Fitting a Minibinder to a Thermus YbjN Domain

How can a small protein cover exposed hydrophobic side chains while also satisfying the charges and backbone groups around them? That is the problem posed by this site on a YbjN domain-containing protein from Thermus, where helices, strands and loops meet.

The target sequence: MRLLWVIAVVLSGWGLGQDLIKDVSPMEVEAILKDMGVPFARKGDYRFRLELSGLEPVWLELDGCEKGRCSILALSAGFAKKVRLEELNEWNRGRRFSRAYLDKEGDPWVEWELDLAGGVTRETLRRFFRMFSQAVLPLFIEHIGFEP

The starting binder, 64 residues long: QEIRIRIKSPDGEDDDDEESEEARRRLKRRIRLIRLAERGELEVESEDDEEFLLMLALLKNDRR

Backbone model:
């Protein structure tokens, strides 16, 4: 009983003590996406095409890269629908955790970035994907009137 | 290569991807919840709805 109790306490403490993630390689990102069940395709050394919330393409780009390790993750999605700049300004004014802009064709994009450099928990990293997929995308879709 | 999200075709290629179809149904429900909340008609029916509404509360910026 004492040995099992000590082992359980040690394992539980380590799980709560969490390792910090300060950068990632593209291969580590693939493992994270697979673990979260996010379908993806590599589209470059530091670029992934994702499916989030049944929507594709959603883009994941890795940046701040040195020797194959990157400290910036960027999620973005563009929509094939023309909107006015005032609609996007209203989004940026009233919503946290993203920014919206028009591309050269006048189509809206919503984007969010995560800076790993200070160190983040694995849970923070998973929440980055979850918040974009589960909240930002549905709210932005409703905001711009896009029909999924 | 399409770089933007557009309306998906209802052709047969999506018939083999039930997880994608379930994800889109969840998305459509969340959009409906947003519309209902804006009209003061919100009905919370599940823990999934509650988690979504908590995430929405985090996104709201009331400073402006």
């Amino acid at each position: 009983m004492r040995l099992l109790w000590v082992i359980a306490v040690v394992l539980s403490g380590w799980g709560l003590g969490q390792d910090l993630i300060k950068d990632v390689s593209p291969m580590e990102v693939e493992a994270i996406l697979k673990d979260m069940g996010v379908p993806f395709a590599r589209k470059g050394d530091y670029r992934f095409r994702l499916e989030l919330s049944g929507l594709e393409p959603v883009w994941l780009e890795l940046d701040g890269c040195e020797k194959g390790r990157c400290s910036i993750l960027a999620l973005s999605a563009g929509f094939a629908k023309k909107v006015r700049l005032e609609e996007l300004n209203e989004w940026n004014r009233g919503r946290r955790f993203s920014r919206a802009y028009l591309d050269k064709e006048g189509d809206p994009w919503v984007e969010w970035e995560l800076d790993l450099a200070g160190g983040v928990t694995r849970e923070t990293l998973r929440r980055f994907f979850r918040m974009f997929s589960q909240a930002v995308l549905p709210l932005f879709i409703e905001h711009i009137g896009f029909e999924p | 290569q399409e770089i933007r999200i557009r309306i998906k075709s209802p052709d047969g290629e999506d018939d083999d991807d039930e997880e994608s179809e379930e994800a889109r149904r969840r998305l459509k429900r969340r959009i409906r919840l947003i519309r209902l909340a804006e009209r003061g008609e919100l009905e919370v029916e599940s823990e999934d709805d509650e988690e979504f509404l908590l995430m929405l509360a985090l996104l709201k910026n009331d400073r402006r």

None of these binders has been made or tested, and all structures and binding effects are computed.

The binder meets the target with an N-terminal loop, two helices and a short tail. Each mutant is built on the current lead, initially the starting binder, and compared with it. Changes always belong to the binder, and the residues they touch belong to the target.

Do P10N, I34G and E38K help or harm binding? The binder's Pro10 has no lasting contact, Ile34 rests on Pro138, Leu139 and Glu142, and Glu38 lies near Glu142.

Prediction: They help, and this mutant becomes the current lead. Lys38 forms a salt bridge with the target's Glu142, while Gly34 only grazes the surface and Asn10 stays free. Replacing repulsion with attraction is a plausible cause, though the changes are not separated.

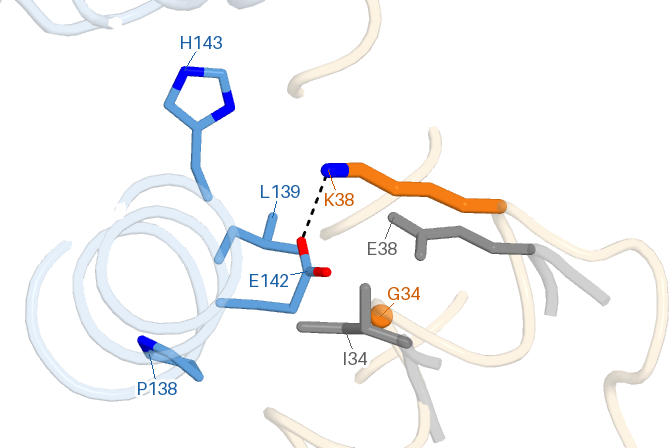
I34G and E38K near the target's Pro138, Leu139 and Glu142, with old side chains gray, new ones orange and target residues blue. Dashes in these pictures mark polar contacts in a single prediction; only those that persist from model to model count as bonds in the text.

Does the binder attach better after R6K, K8T and S9P? In its N-terminal loop, Arg6 touches Ala80, while Lys8 and Ser9 have no stable partners.

Prediction: No, about as before. Lys6 pairs with the target's Asp103, Glu105 and Asp107, Pro9 meets Phe146, and Thr8 makes little contact. The binder's Ile3 leaves Trp59 and Trp109, perhaps cancelling the gains.

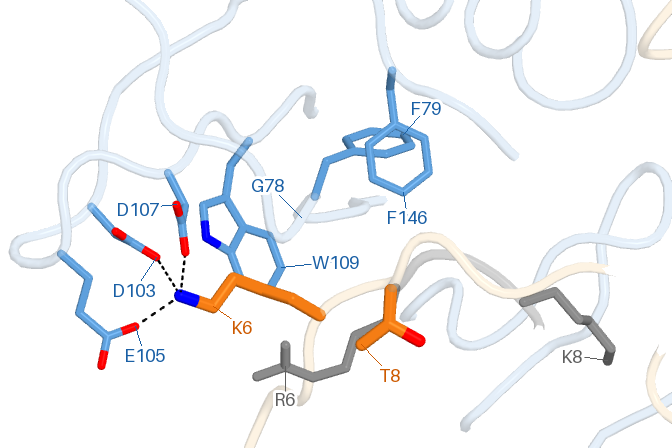
R6K and K8T near the target's Asp103, Asp107 and Phe146, with the old binder overlaid.

True or false: E2F, I31F and K38H raise affinity? Glu2 brushes Pro57 and Trp59. In the first helix, Ile31 nestles against Pro138, Ile141, Glu142 and Pro148, and Lys38 pairs with Glu142.

Prediction: False; affinity falls sharply, and no reliable bound structure emerges. A rigid ring may fit poorly at position 31, and histidine is usually uncharged, but the cause remains uncertain.

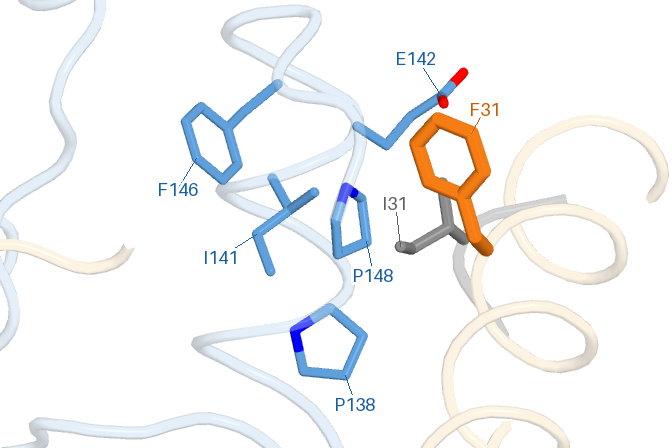
I31F beside the target's Pro138, Ile141 and Pro148.

Do S20H, I31M and R64W make the binder stickier? Ser20 hydrogen-bonds to the target's Glu51, Ile31 occupies the patch around Pro138, and the tail's Arg64 lies against Arg93.

Prediction: No, about equally sticky. His20 and Trp64 preserve the hydrogen bonds, and flexible Met31 reaches the same partners as isoleucine. The binder's Arg35 takes over the Glu142 salt bridge from Lys38, so little seems lost overall.

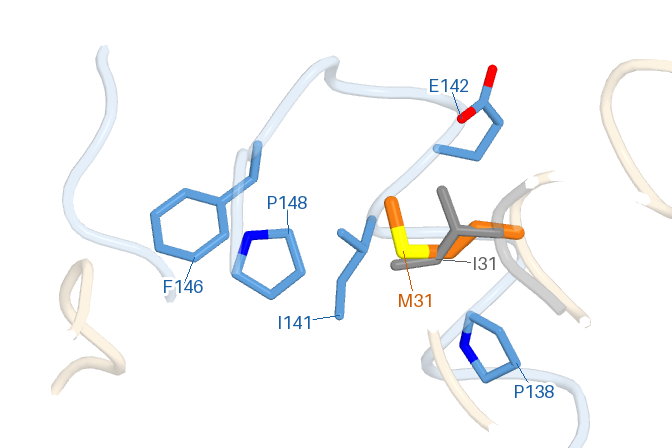
I31M among the target's Pro138, Ile141, Glu142 and Pro148.

Are R4E, R6E and L59M a help or a hindrance? Arg4 pairs with Asp103 and Asp107, and Arg6 touches Ala80. In the second helix, Leu59 contacts Phe97, Ala135 and Val136 and bonds to the backbone of Arg96.

Prediction: Neither, really. Glu4 faces like charges and Glu6 hardly engages, while Met59 keeps the backbone bond and reaches the target's Trp91, Met131 and Leu139. That packing may offset the repulsion, or the loop's charges may count for little here.

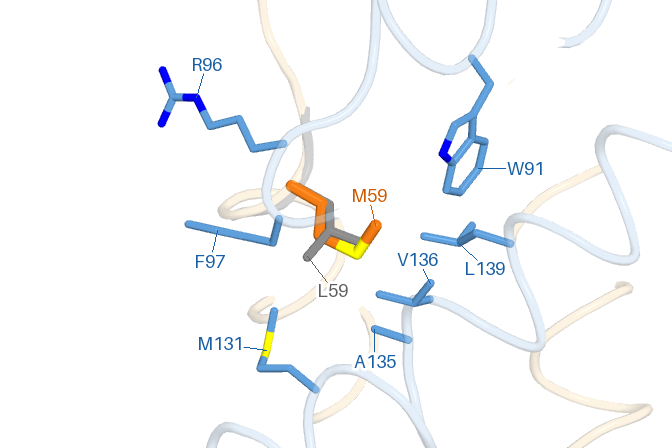
L59M near the target's Trp91, Met131 and Leu139.

Will the binder hold on better with R24E, R30A and K60L? Arg24 rests on Gly54, Arg30 touches Pro138 and hydrogen-bonds to Gln134 through both side chain and backbone, and Lys60 skims Gly94 through Arg96.

Prediction: No, far less well, with no dependable binding arrangement. Alanine cannot supply the side-chain hydrogen bonds of Arg30, and Glu24 brings negative charge toward an acidic target loop. Either could matter.

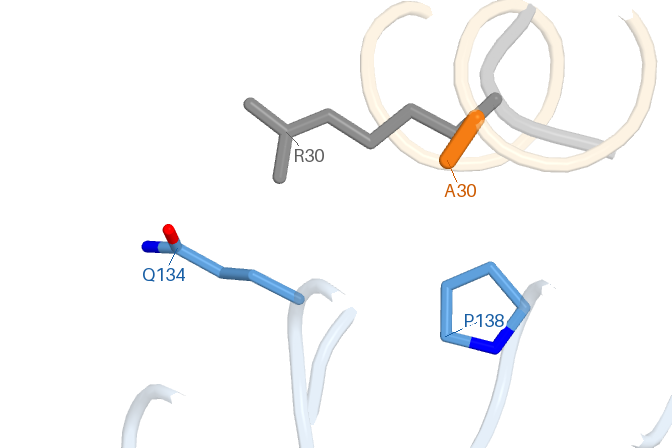
R30A opposite the target's Gln134 and Pro138.

Is it true that R6M, L27F and R35Q boost affinity? Arg6 touches Ala80 and Arg35 touches Glu142, while Leu27 sits among Ser53, Leu55, Pro138, Ile141 and Pro148.

Prediction: False; affinity drops steeply, and the binder has no trustworthy placement. Position 27 is closely surrounded, so phenylalanine may be too large, although the mutant also gives up positive charge.

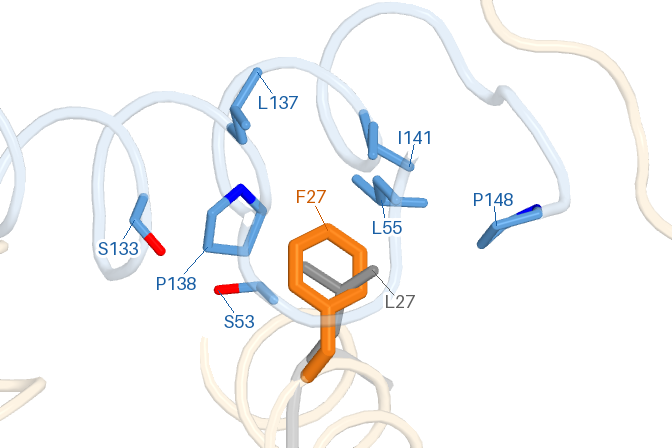
L27F amid the target's Leu55, Pro138 and Ile141.

Is the binder stickier with R24H, I31L and L56D? Arg24 lies on Gly54, Ile31 on the Pro138 patch, and Leu56 on Leu139.

Prediction: No, less sticky. His24 bonds to the target's Gly54 backbone, Leu31 keeps its neighbors, and Asp56 gains a salt bridge with Arg95. Putting a carboxylate against hydrophobic Leu139 may cost more than that bridge returns.

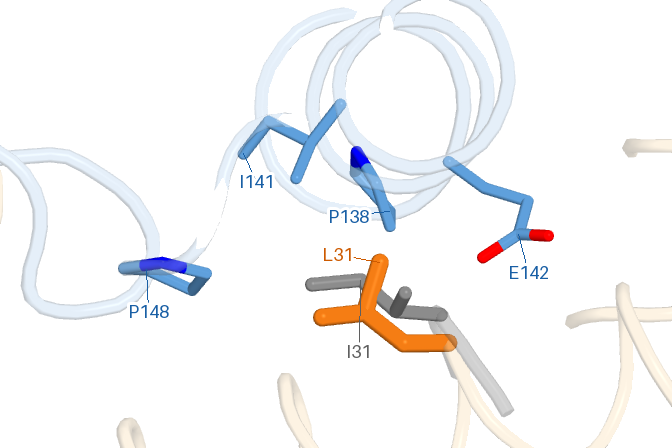
I31L against the target's Pro138, Ile141 and Glu142.

Does binding gain or suffer from R24K, G34V and L59M? Arg24 contacts Gly54, Gly34 scarcely reaches Leu139 and Glu142, and Leu59 sits by Phe97, Ala135 and Val136.

Prediction: Neither. Lys24 stays on Gly54, Val34 settles onto Leu139 and Glu142, and Met59 adds Trp91 and Leu139. These changes preserve charge and hydrophobic character, which probably explains the tolerance, but the extra contact brings no clear benefit.

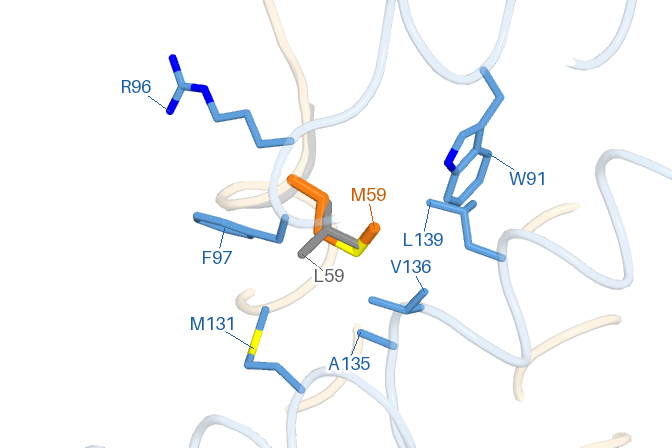
L59M beside the target's Trp91, Phe97 and Val136.

After R6K, F52N and L58W, is attachment any better? Arg6 touches Ala80, and in the second helix Phe52 covers Leu139 and Leu58 meets Met131.

Prediction: No, it is weaker. The binder shifts, Lys6 again finds the target's acidic cluster, and Trp58 reaches Phe97 as well as Met131. Asn52 makes no lasting contact, so the missing hydrophobic ring is a reasonable suspect.

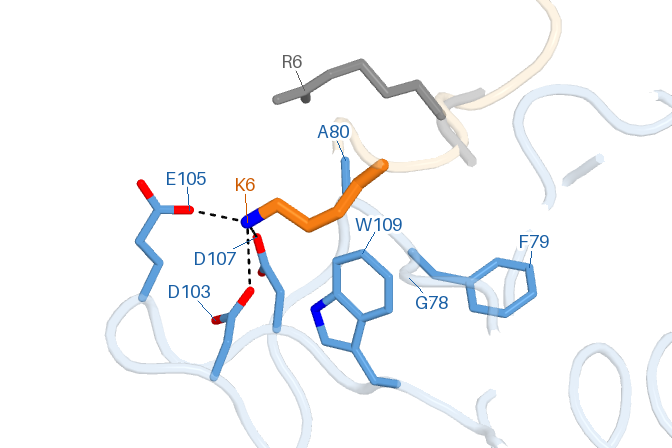
R6K near the target's Asp103, Glu105 and Asp107, with the old binder overlaid.

True or false: affinity rises with I5A, R24N and I31H? Ile5 lies against Leu55, Pro57, Phe79 and Phe146, with backbone bonds to Gly78 and Ala80. Arg24 touches Gly54, and Ile31 the Pro138 patch.

Prediction: False; it falls greatly, leaving no credible bound structure. Polar His31 may suit its largely hydrophobic surroundings poorly, but positions 5 and 24 shrink at the same time, so the blame cannot be assigned.

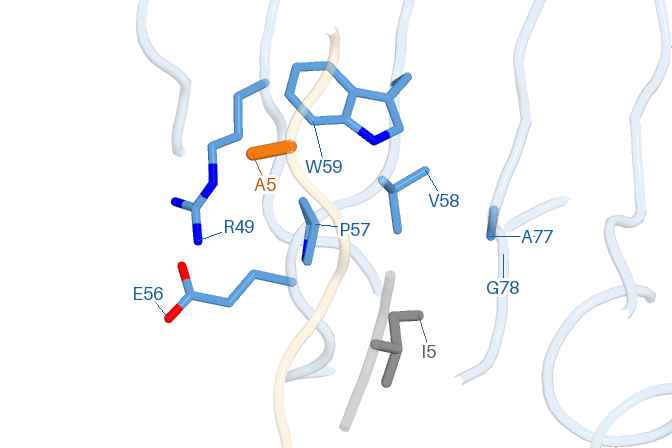
I5A near the target's Pro57, Trp59 and Gly78, with the mutant laid onto the earlier pose.

Do R24H, K38T and M55I add stickiness? Arg24 meets Gly54, Lys38 pairs with Glu142, and Met55 spans Met131, Gln134 and Ala135.

Prediction: No, the binder is much less sticky. His24 loses its contact, Thr38 only brushes Arg95, and branched Ile55 no longer reaches Gln134. The binder's Ser20 and Arg30 also lose hydrogen bonds, suggesting that the first helix sits less well.

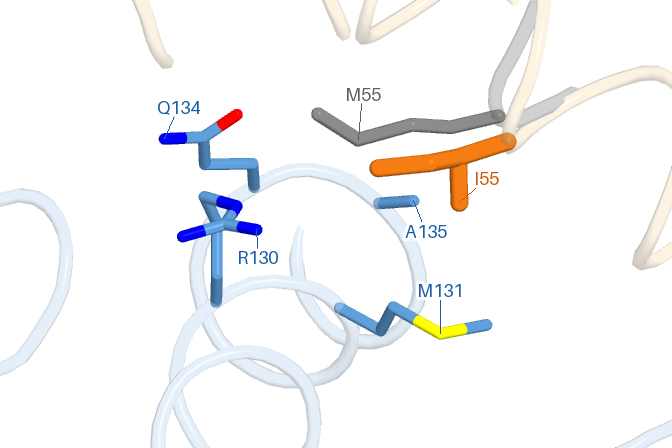
M55I facing the target's Met131, Gln134 and Ala135.

Do I5G, R6K and L58I improve or impair binding? Ile5 occupies the patch of Leu55, Pro57, Phe79 and Phe146, Arg6 touches Ala80, and Leu58 touches Met131.

Prediction: They improve it, making this the current lead. Gly5 bonds through its backbone to Trp59, Lys6 pairs with Asp103, Glu105 and Asp107, and Ile58 stays on Met131. The loop appears to slide by two residues, since the binder's Ile7 inherits the packing and backbone bonds of Ile5. Lys6 made the same salt bridges in earlier mutants without a net gain, so glycine's flexibility may help the loop exploit them.

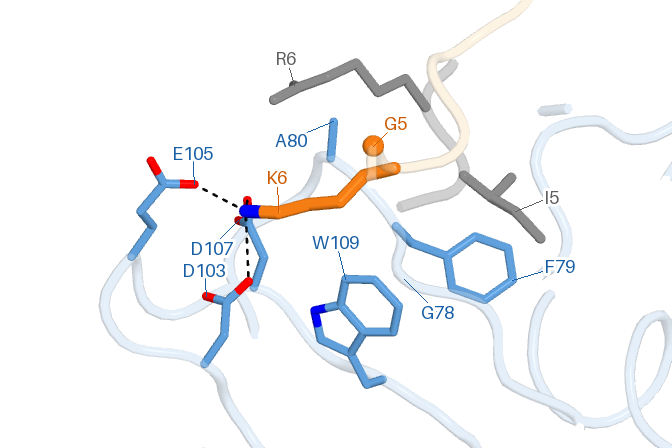
I5G and R6K near the target's Phe79, Asp107 and Trp109, with the old binder overlaid.

Does the binder attach more firmly with K6L, E51L and I58P? Lys6 engages the acidic cluster, the binder's Glu51 grazes Arg130, and Ile58 contacts Met131.

Prediction: No, less firmly. Leu6 still packs against Phe79 and Trp109 but cannot form salt bridges. Pro58 loses contact and may distort its helix. These losses probably outweigh the new packing of Leu51 on Arg130 and Met131.

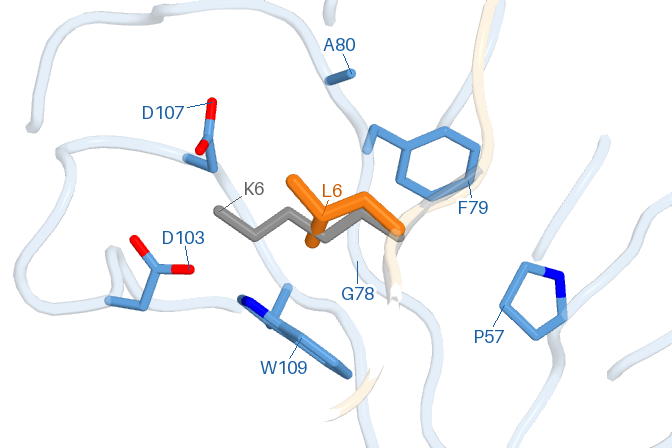
K6L beside the target's Phe79, Asp107 and Trp109.

Is it true that K6F, I31L and F52L increase affinity? Lys6 holds its salt bridges, Ile31 covers the Pro138 patch, and Phe52 rests on Ala135 and Leu139.

Prediction: False; affinity is far lower. Phe6 packs without pairing charges, Leu31 loses Glu142 and Pro148, and Leu52 merely skims Gln134. Weakening the loop and both helices together could explain the size of the drop.

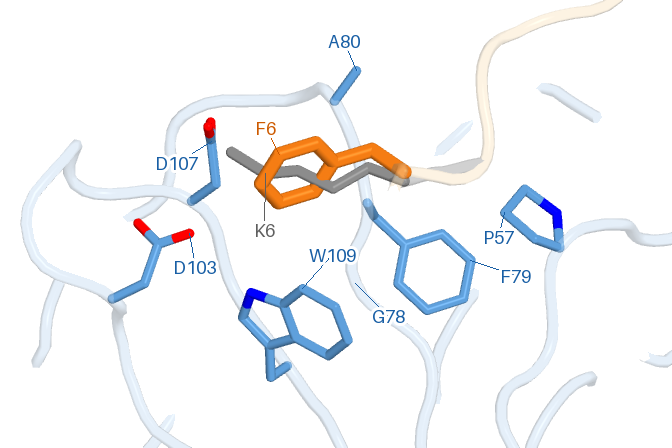
K6F near the target's Asp103, Asp107 and Trp109.

Would E2R, G5F and R24D give a stickier binder? Glu2 and Gly5 bond through their backbones to Arg47 and Trp59 respectively, and Arg24 bonds to the backbone of Gly54.

Prediction: No, a far less sticky one. The binder moves, with Arg2 pairing with Asp107 and Phe5 landing on Leu55 and Phe79, while Asp24 loses contact. The ring may disrupt the loop's alignment, and aspartate cannot replace arginine as a hydrogen-bond donor.

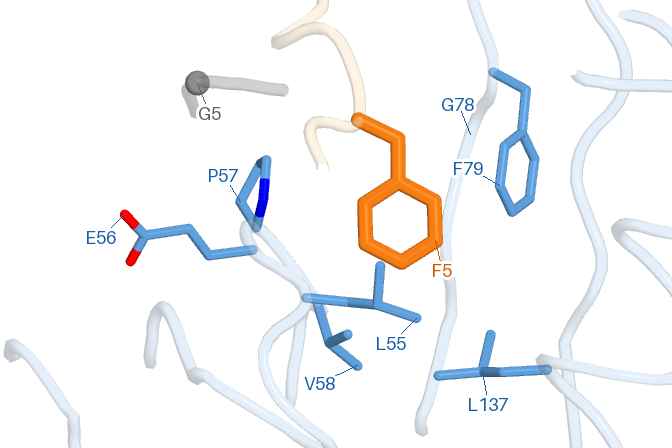
G5F near the target's Leu55 and Phe79, with the old binder overlaid.

Do S9Y, N10I and F52V help or hurt? Ser9 touches Phe146, Asn10 has no regular partner, and Phe52 lies on Ala135 and Leu139.

Prediction: They hurt. Ile10 gains Leu55, Phe146 and Glu147, but Tyr9 and Val52 make only glancing contacts, and the binder's Arg30 loses its bonds to Gln134. Every mutant replacing Phe52 fares worse, which suggests its ring matters, though it is never changed alone.

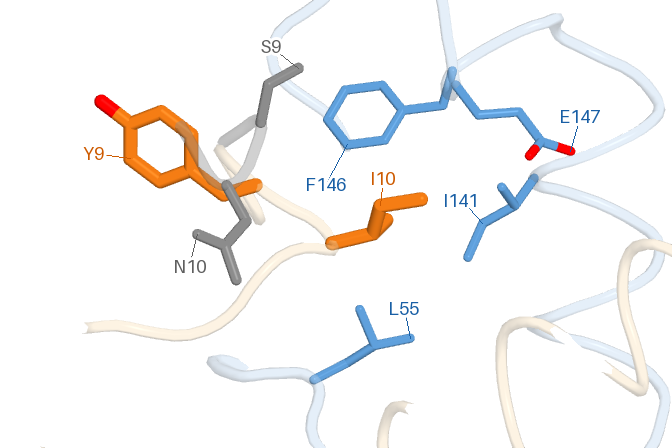
N10I and S9Y near the target's Leu55, Phe146 and Glu147, with the old binder overlaid.

Is the binder better attached after E2R, L27K and K60E? Glu2 and Lys60 bond through their backbones to Arg47 and Arg96 respectively, and Leu27 packs against Ser53, Leu55, Pro138 and Ile141.

Prediction: No, it attaches much less well. Lys27 touches only Pro148, Arg2 meets Lys43 and the like-charged Arg47, and Glu60 barely engages. A charge in the hydrophobic seat of Leu27 probably dislodges the helix, as the binder's Ser20, Ala23 and Arg24 lose contacts too.

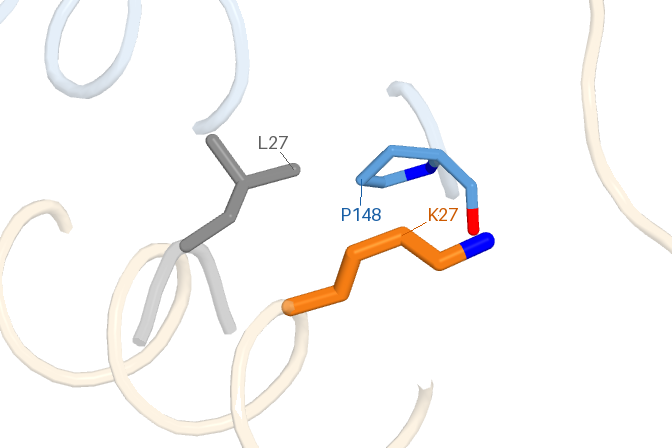
L27K beside the target's Pro148, with the old binder overlaid.

The best design overall carries I5G, R6K, P10N, I34G, E38K and L58I, and is predicted to bind better than the starting binder, with a confidently modelled interface.

Its sequence: QEIRGKIKSNDGEDDDDEESEEARRRLKRRIRLGRLAKRGELEVESEDDEEFLLMLAILKNDRR

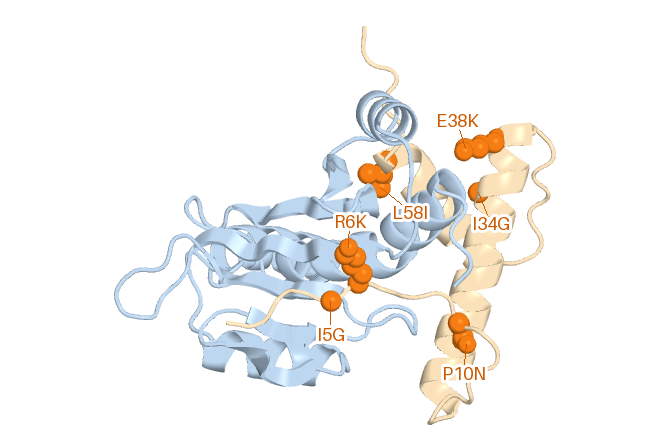
The final complex, with the target pale blue, the binder pale orange and side chains that differ from the start as orange spheres.

So what does this target want? Along its strands, the predictions favor a flexible binder loop, with Gly5 by Trp59, Lys6 facing Asp103, Glu105 and Asp107, and Ile7 against Leu55, Pro57, Phe79 and Phe146.

In the binder's first helix, they favor leucine at 27 and isoleucine or methionine at 31 against the target's Pro138 and Ile141. Around these belong a long basic residue at 24 by Gly54, Arg30 bonding to Gln134, and a positive charge near Glu142. In the second helix, they favor Phe52, Met55, Leu56 and leucine or methionine at 59, covering the target surface around Met131, Ala135 and Leu139.

The predictions disfavor rings at binder positions 27 and 31, charges at 27 and 56, acids at 24, proline at 58, and smaller replacements for Phe52. Because every mutant combines changes, each preference remains an inference.